The target is a spore protein from Bacillota.

Target sequence: MPKPDDRSDNVEKLQDMLQDTEQNIRESQDYLRAHGDEISAKEKQDIEEKNQRREESIDGFRAEIQDEASQ

Starting nanobody sequence: EVQLVESGGGLVQPGRSLTLSCAASGFPVRPYAMGWYRQAPGKQRELVAAIEFRNLKYADSVKGRFTISRDNAKNSIYLQMNSLRPEDTALYYCARLESIYYTDDVDYWGQGTQVTVSS

In silico complex, binder last:
Amino acid sequence: MPKPDDRSDNVEKLQDMLQDTEQNIRESQDYLRAHGDEISAKEKQDIEEKNQRREESIDGFRAEIQDEASQ
Amino acid sequence: EVQLVESGGGLVQPGRSLTLSCAASGFPVRPYAMGWYRQAPGKQRELVAAIEFRNLKYADSVKGRFTISRDNAKNSIYLQMNSLRPEDTALYYCARLESIYYTDDVDYWGQGTQVTVSS
């Protein structure tokens, strides 16, 4: 995970990134519900795997927030 | 097969506007992070703007002047460039990227369209 360039407001930036990523997962799931019959099985799998990577990013943001709180 | 085809570049005078277009094929643009990058001669390639669902990111040098947008029906993204300056002169690339928060991680590049701003 890239290092932030200003640690004095790092938690707030990380919280925003986490919230945005959660919203992107929800919108991606809505996309799959609305358009899943219109795309190939491979493309559906690719989008689902991308959502898994978005979940991993959330875990990373949350861990970094905890590290900042331990100061 | 994934393709990203840029168009709309050209020679313009400072202060004028251009709109770049990027048509994507082989994947739908909507669920992915998409962006515009540029590379001026002798410089490193830099992110200009990116979009992921409703989330937007802009380079500081273009904030207030450039606007990224997406048209899901045409499977395309656009870059509206207003108040162009000579320092905006560059080869502009369309890209699919992993995340607007990790802009060095690019999945696919277009071939680029040249924008030249000169008096």

All structures and binding effects described here are computed, and none has been measured.

## Variant 1: position 53

The binder is changed from F to H at position 53, in CDR2, where the phenyl ring rests against target N24, E27 and S28. The swap is predicted to stabilize the complex, and this variant becomes the template, the design on which further swaps are made. H53 lies against target Q23 and E27, and the salt bridge to E27 passes from binder R54 to R30. The backbone of binder P31 gains a hydrogen bond to target S28, so the benefit may be partly indirect.

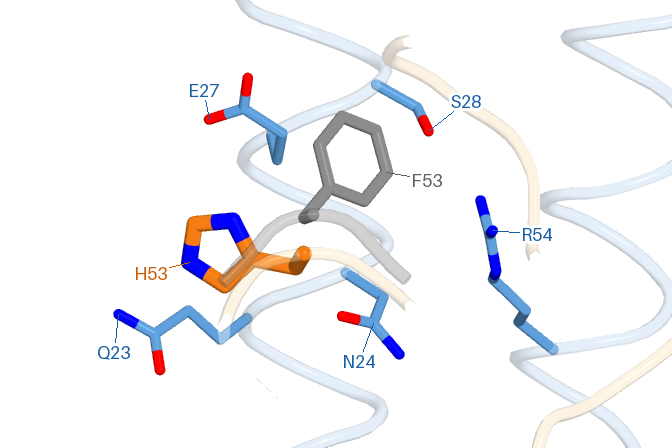
F to H at position 53, with the old side chain gray, the new one orange, and target Q23, N24, E27 and S28 blue. Only one of the repeated predictions is pictured each time, with dashes for its possible hydrogen bonds; the text follows the consensus of the predictions, so the two can differ.

## Variant 2: position 26

In CDR1, G to T at position 26 replaces a residue that only grazes target E43. Predicted binding is essentially unchanged, and the template is kept. Threonine makes equally little contact, which suggests a position at the margin of the interface.

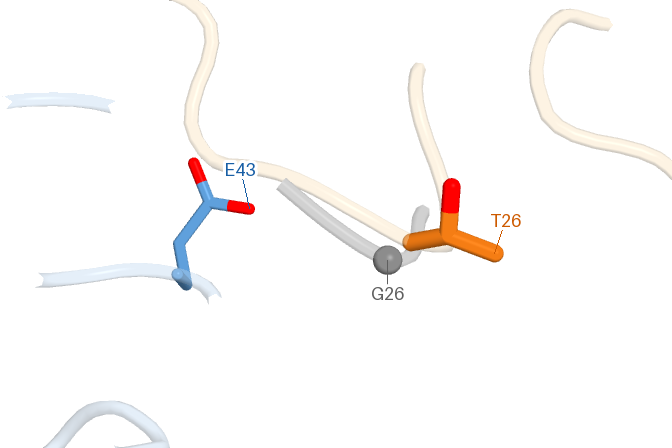
G to T at position 26, beside target E43.

## Variant 3: position 31

The swap is P to L at position 31 in CDR1. The proline touches target S28, Y31 and I47, and its backbone forms hydrogen bonds with target S28 and R54. The change is computed to be strongly unfavorable and is dropped. Leucine touches the same residues, but the bond to S28 is lost, and binder R30 no longer lies against target E27. In this template, proline's rigidity may help position the loop.

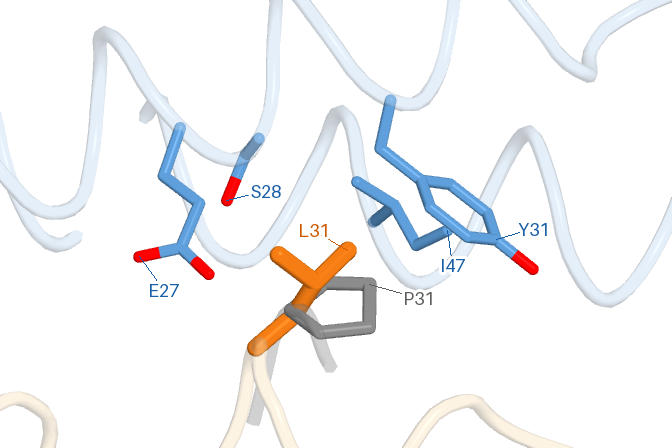
P to L at position 31, among target E27, S28, Y31 and I47.

## Variant 4: position 55

N to K at position 55 alters a CDR2 residue that sits against target D20. Predicted binding is improved, and K55 joins the template. Lysine keeps the contact and adds a salt bridge to D20, so a positive charge probably suits this acidic stretch of helix.

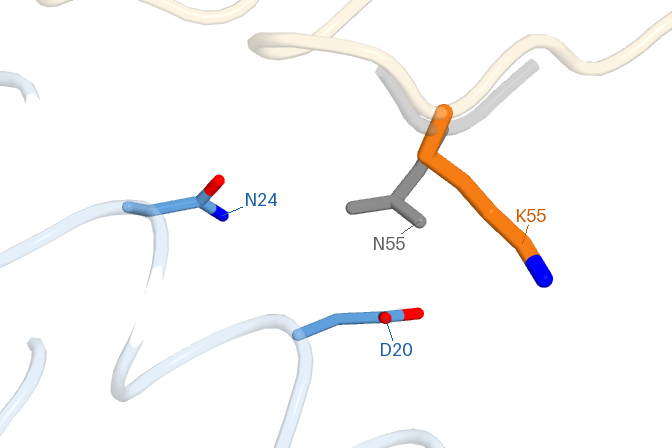
N to K at position 55, near target D20 and N24.

## Variant 5: position 31

P to L at position 31 is now made with K55 present. The proline contacts target S28, Y31 and I47, with a backbone hydrogen bond to target R54. The swap is predicted to destabilize the complex, so proline stays. Leucine preserves these contacts, but others shift: binder E52 loses its packing against target N24, and binder K55 trades target D20 for D16. New hydrogen bonds also appear, leaving no clear cause for the loss.

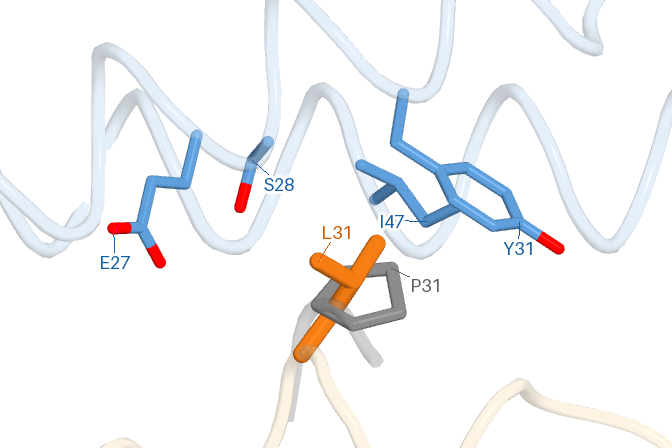
P to L at position 31, with target E27, S28, Y31 and I47.

## Variant 6: position 54

R to G at position 54 removes a CDR2 side chain that has no persistent target contact in this template. Predicted binding is reduced, and arginine is retained. Glycine makes no lasting contact either, so the contacts offer no explanation. A looser loop or less positive charge near an acidic surface could be responsible.

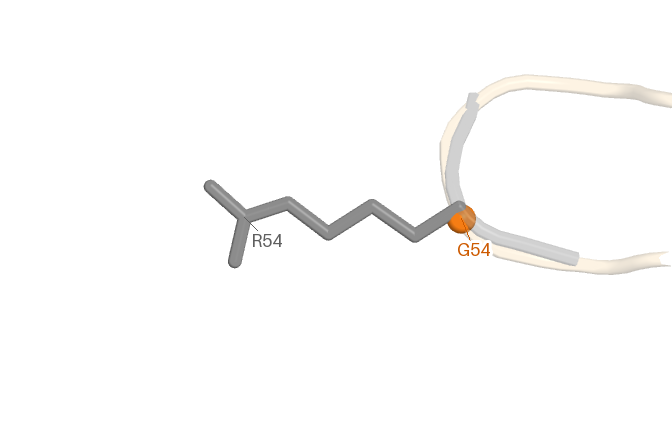
R to G at position 54, with no target residue near enough to be drawn.

## Variant 7: position 30

R to L at position 30 replaces a CDR1 arginine that forms a salt bridge with target E27 and leans on target Y31. This is computed to be unfavorable, and the template stands. Leucine still reaches Y31 but cannot pair with E27. The missing charge is a plausible cause, even though binder R54 takes over the salt bridge.

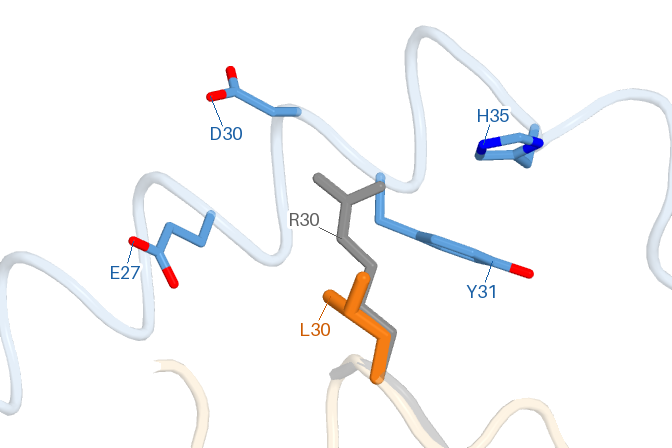
R to L at position 30, near target E27, D30, Y31 and H35.

## Variant 8: position 101

In CDR3, the swap is Y to L at position 101. The tyrosine lies against target M17 and D20 and forms a hydrogen bond with D20. Predicted binding is sharply reduced, so tyrosine remains. Leucine has no stable contact with the target, probably because it lacks both the reach of the ring and its hydroxyl group.

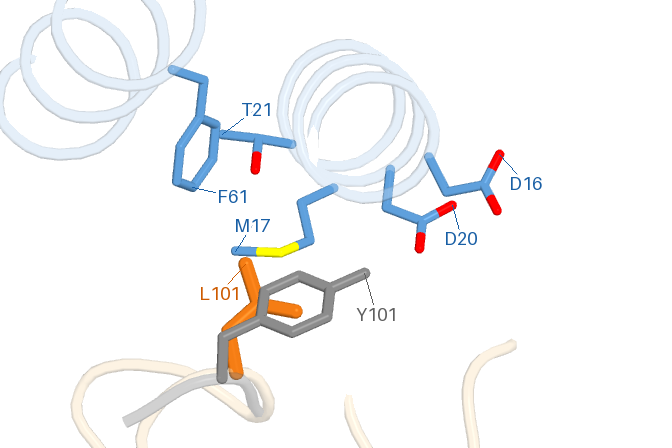
Y to L at position 101, with target D16, M17, D20, T21 and F61.

## Variant 9: position 53

H to Y at position 53 enlarges the ring that rests on target E27. The swap is predicted to destabilize the complex greatly and is not kept. Tyrosine touches target N24 and E27 and forms hydrogen bonds with S28, while binder P31 loses contact with S28 and binder Y101 loses its packing against target D20. Accommodating the longer side chain may cost more elsewhere than its new bonds return.

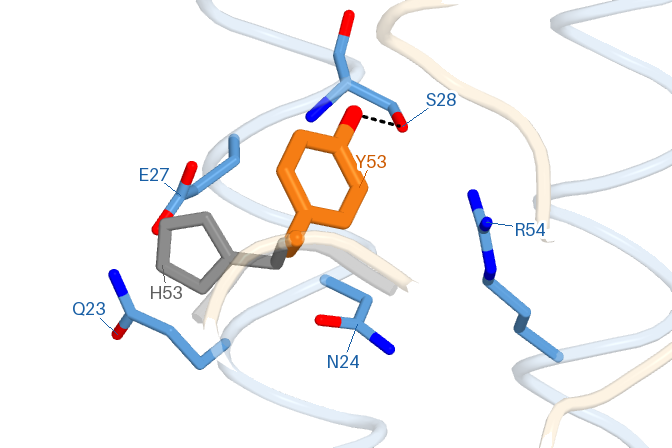
H to Y at position 53, beside target Q23, N24, E27 and S28.

## Variant 10: positions 32 and 53

Y to F at position 32, in CDR1, is combined with H to F at position 53. Y32 touches target I47 and K50, and H53 touches target E27. The pair is computed to be favorable, and both swaps enter the template.

F32 adds target D46 to its contacts, and F53 again spans target N24, E27 and S28. Binder R96 gains a salt bridge to D46, and binder R54 replaces R30 as the partner of E27. Neither swap is tested alone on this template, so the gain belongs to the pair.

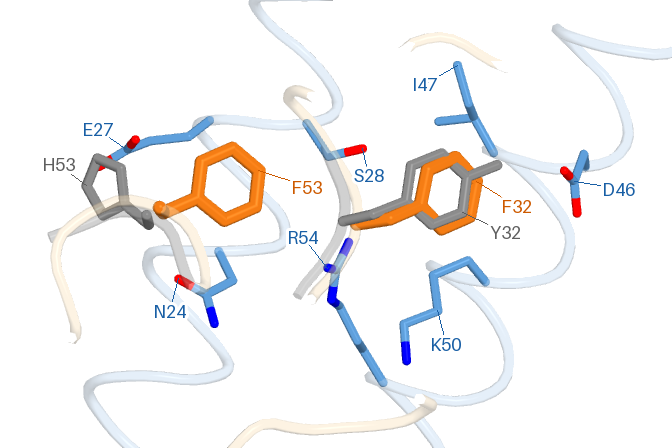
Y to F at position 32 and H to F at position 53, with target N24, E27, S28, D46, I47 and K50.

## Variant 11: position 31

P to L at position 31 is made alongside F32 and F53. Here the proline touches target Y31 and I47, and its backbone bonds to target R54. The swap is predicted to stabilize the complex and is carried forward.

Leucine keeps those contacts and also reaches target S28, which binder F53 gives up. Binder R54 gains a salt bridge to target D20, a hydrogen bond to N24 and contact with Q23. The same swap is unfavorable in both templates carrying Y32 and H53, so its value appears to depend on its neighbors. In those templates proline already touches S28, perhaps leaving leucine less to add.

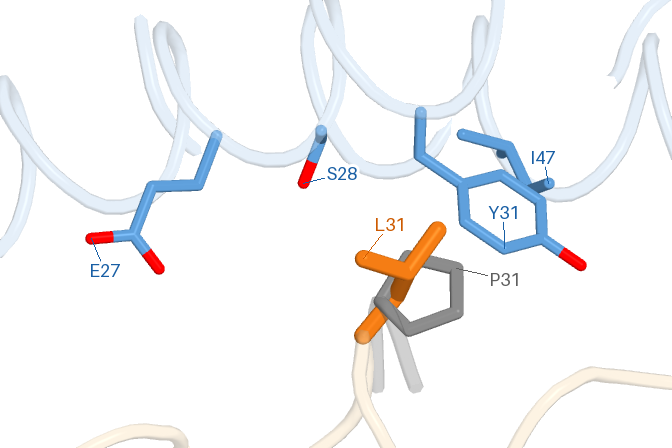
P to L at position 31, facing target E27, S28, Y31 and I47.

## Variant 12: positions 32 and 54

This variant carries F to W at position 32 and R to G at position 54. F32 contacts target D46, I47 and K50, while binder R54 bridges target D20 and E27 and also engages Q23 and N24. Predicted binding is reduced, and neither swap is kept. Tryptophan misses I47, glycine loses all the arginine's contacts, and binder R96 loses its salt bridge to D46. Either swap could be responsible, although G54 alone is also unfavorable in an earlier template.

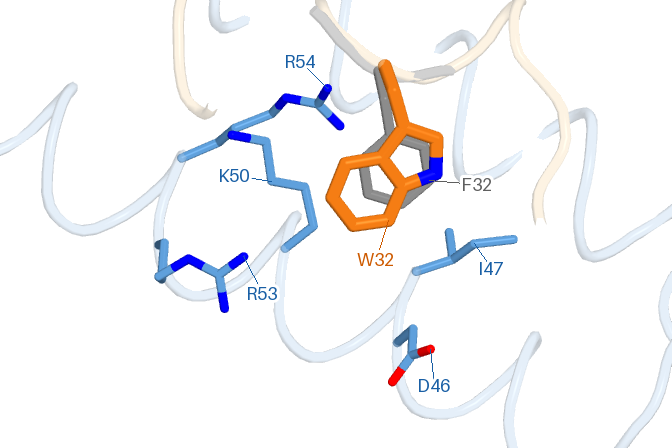
F to W at position 32, near target D46, I47 and K50.

## Variant 13: positions 27 and 53

F to R at position 27, in CDR1, accompanies F to M at position 53. F27 only brushes target E43 and D46, whereas F53 rests on target N24 and E27. The combination is computed to be highly unfavorable and is set aside. R27 forms a salt bridge with D46 but sits near the like charge of target K42, and M53 keeps the ring's partners. Binder P28 loses contact with target Y31 and I47, hinting at a disturbed CDR1, though the two effects cannot be separated.

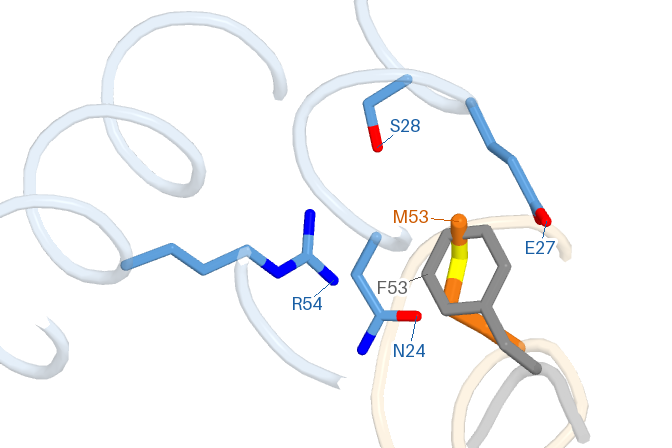
F to M at position 53, beside target N24, E27, S28 and R54.

## Variant 14: positions 55 and 101

K to W at position 55 is paired with Y to K at position 101. K55 now forms a salt bridge with target D16 and touches D20, while Y101 touches target M17 and bonds to D20. Predicted binding is greatly reduced, leaving the template as it is. W55 forms a hydrogen bond with D20 but lacks the salt bridge, and K101 retains only M17. Binder E52 also loses its salt bridge to target R54. Together the swaps seem to unravel the polar network.

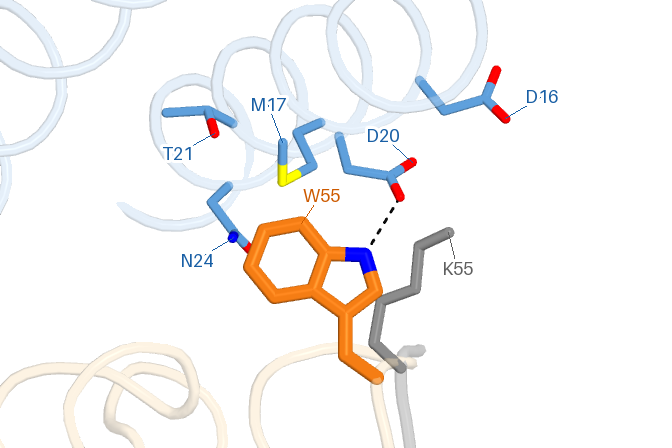
K to W at position 55, with target D16, M17, D20, T21 and N24.

## Variant 15: positions 53 and 55

The swaps are F to K at position 53 and K to L at position 55. F53 contacts target N24 and E27, and K55 engages target D16 and D20. They are predicted to destabilize the complex severely, and both are dropped. K53 forms a salt bridge with E27 but leaves N24, and L55 scarcely reaches D20. The new ion pair apparently cannot offset those lost between binder K55 and target D16 and between binder E52 and target R54.

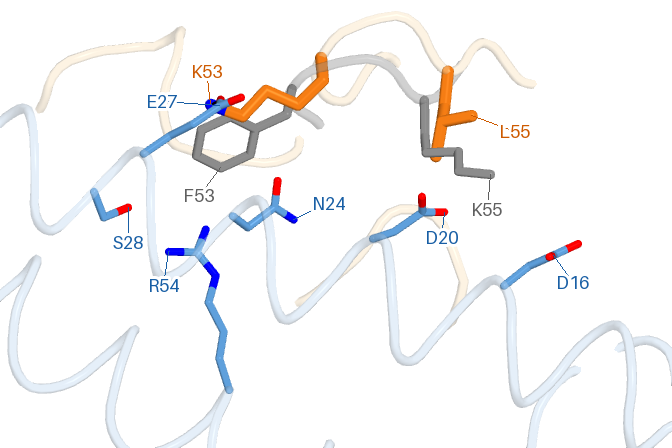
F to K at position 53 and K to L at position 55, along target D16, D20, N24 and E27.

## Variant 16: positions 28 and 96

P to A at position 28, in CDR1, comes with R to F at position 96, in CDR3. P28 lies against target Y31 and I47, and R96 pairs with target D46 while close to the like charge of target R53. The result is computed to be strongly unfavorable, and the template is unchanged. A28 only skims target Y31 and E43, and F96 finds no lasting partner. Lost packing and the lost salt bridge probably outweigh any relief of repulsion.

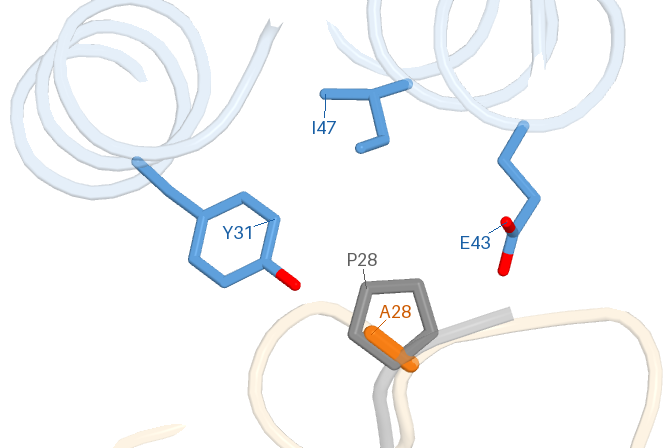
P to A at position 28, near target Y31, E43 and I47.

## What the predictions favor

The best design overall is variant 11, with this sequence: EVQLVESGGGLVQPGRSLTLSCAASGFPVRLFAMGWYRQAPGKQRELVAAIEFRKLKYADSVKGRFTISRDNAKNSIYLQMNSLRPEDTALYYCARLESIYYTDDVDYWGQGTQVTVSS

It differs from the start by P to L at position 31, Y to F at position 32 and N to K at position 55. Its predicted binding is greatly improved over the start, and its interface is modelled with confidence.

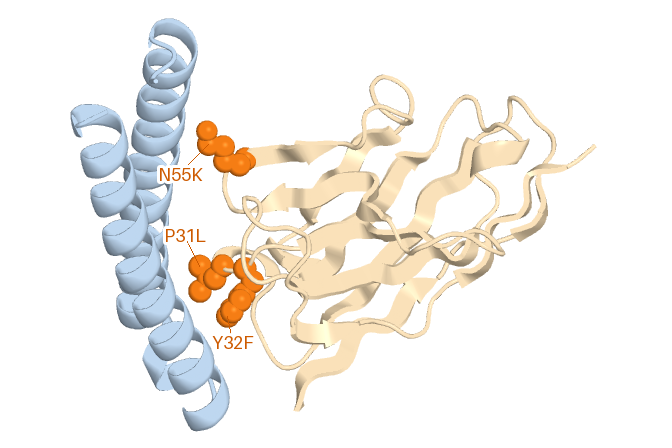
The whole final complex, with the target pale blue, the binder pale orange and the side chains that differ from the start as orange spheres.

The predictions favor nonpolar CDR1 side chains around target Y31 and I47, supplied by binder P28, L31 and F32, with R30 alongside. Leucine at position 31 is favored only in the template carrying F32 and F53. At position 53, a compact ring suits the surface near target E27: histidine in the starting context, phenylalanine in the final one.

The acidic face formed by target D16, D20 and E27 is best matched by positive side chains at binder positions 54 and 55, and by Y101, which reaches target M17 and forms a hydrogen bond with D20. Other charges are paired too: binder R96 with target D46 and, though never varied, binder E52 with target R54 and binder E98 with target K50 and R53.

The predictions argue against leucine at binder position 30 or 101, glycine at 54 and tyrosine at 53. Paired swaps that remove the ring at 53, the charge at 55, or both P28 and R96 also fare poorly. A new hydrogen bond or salt bridge does not ensure better predicted binding when neighboring contacts are lost with it.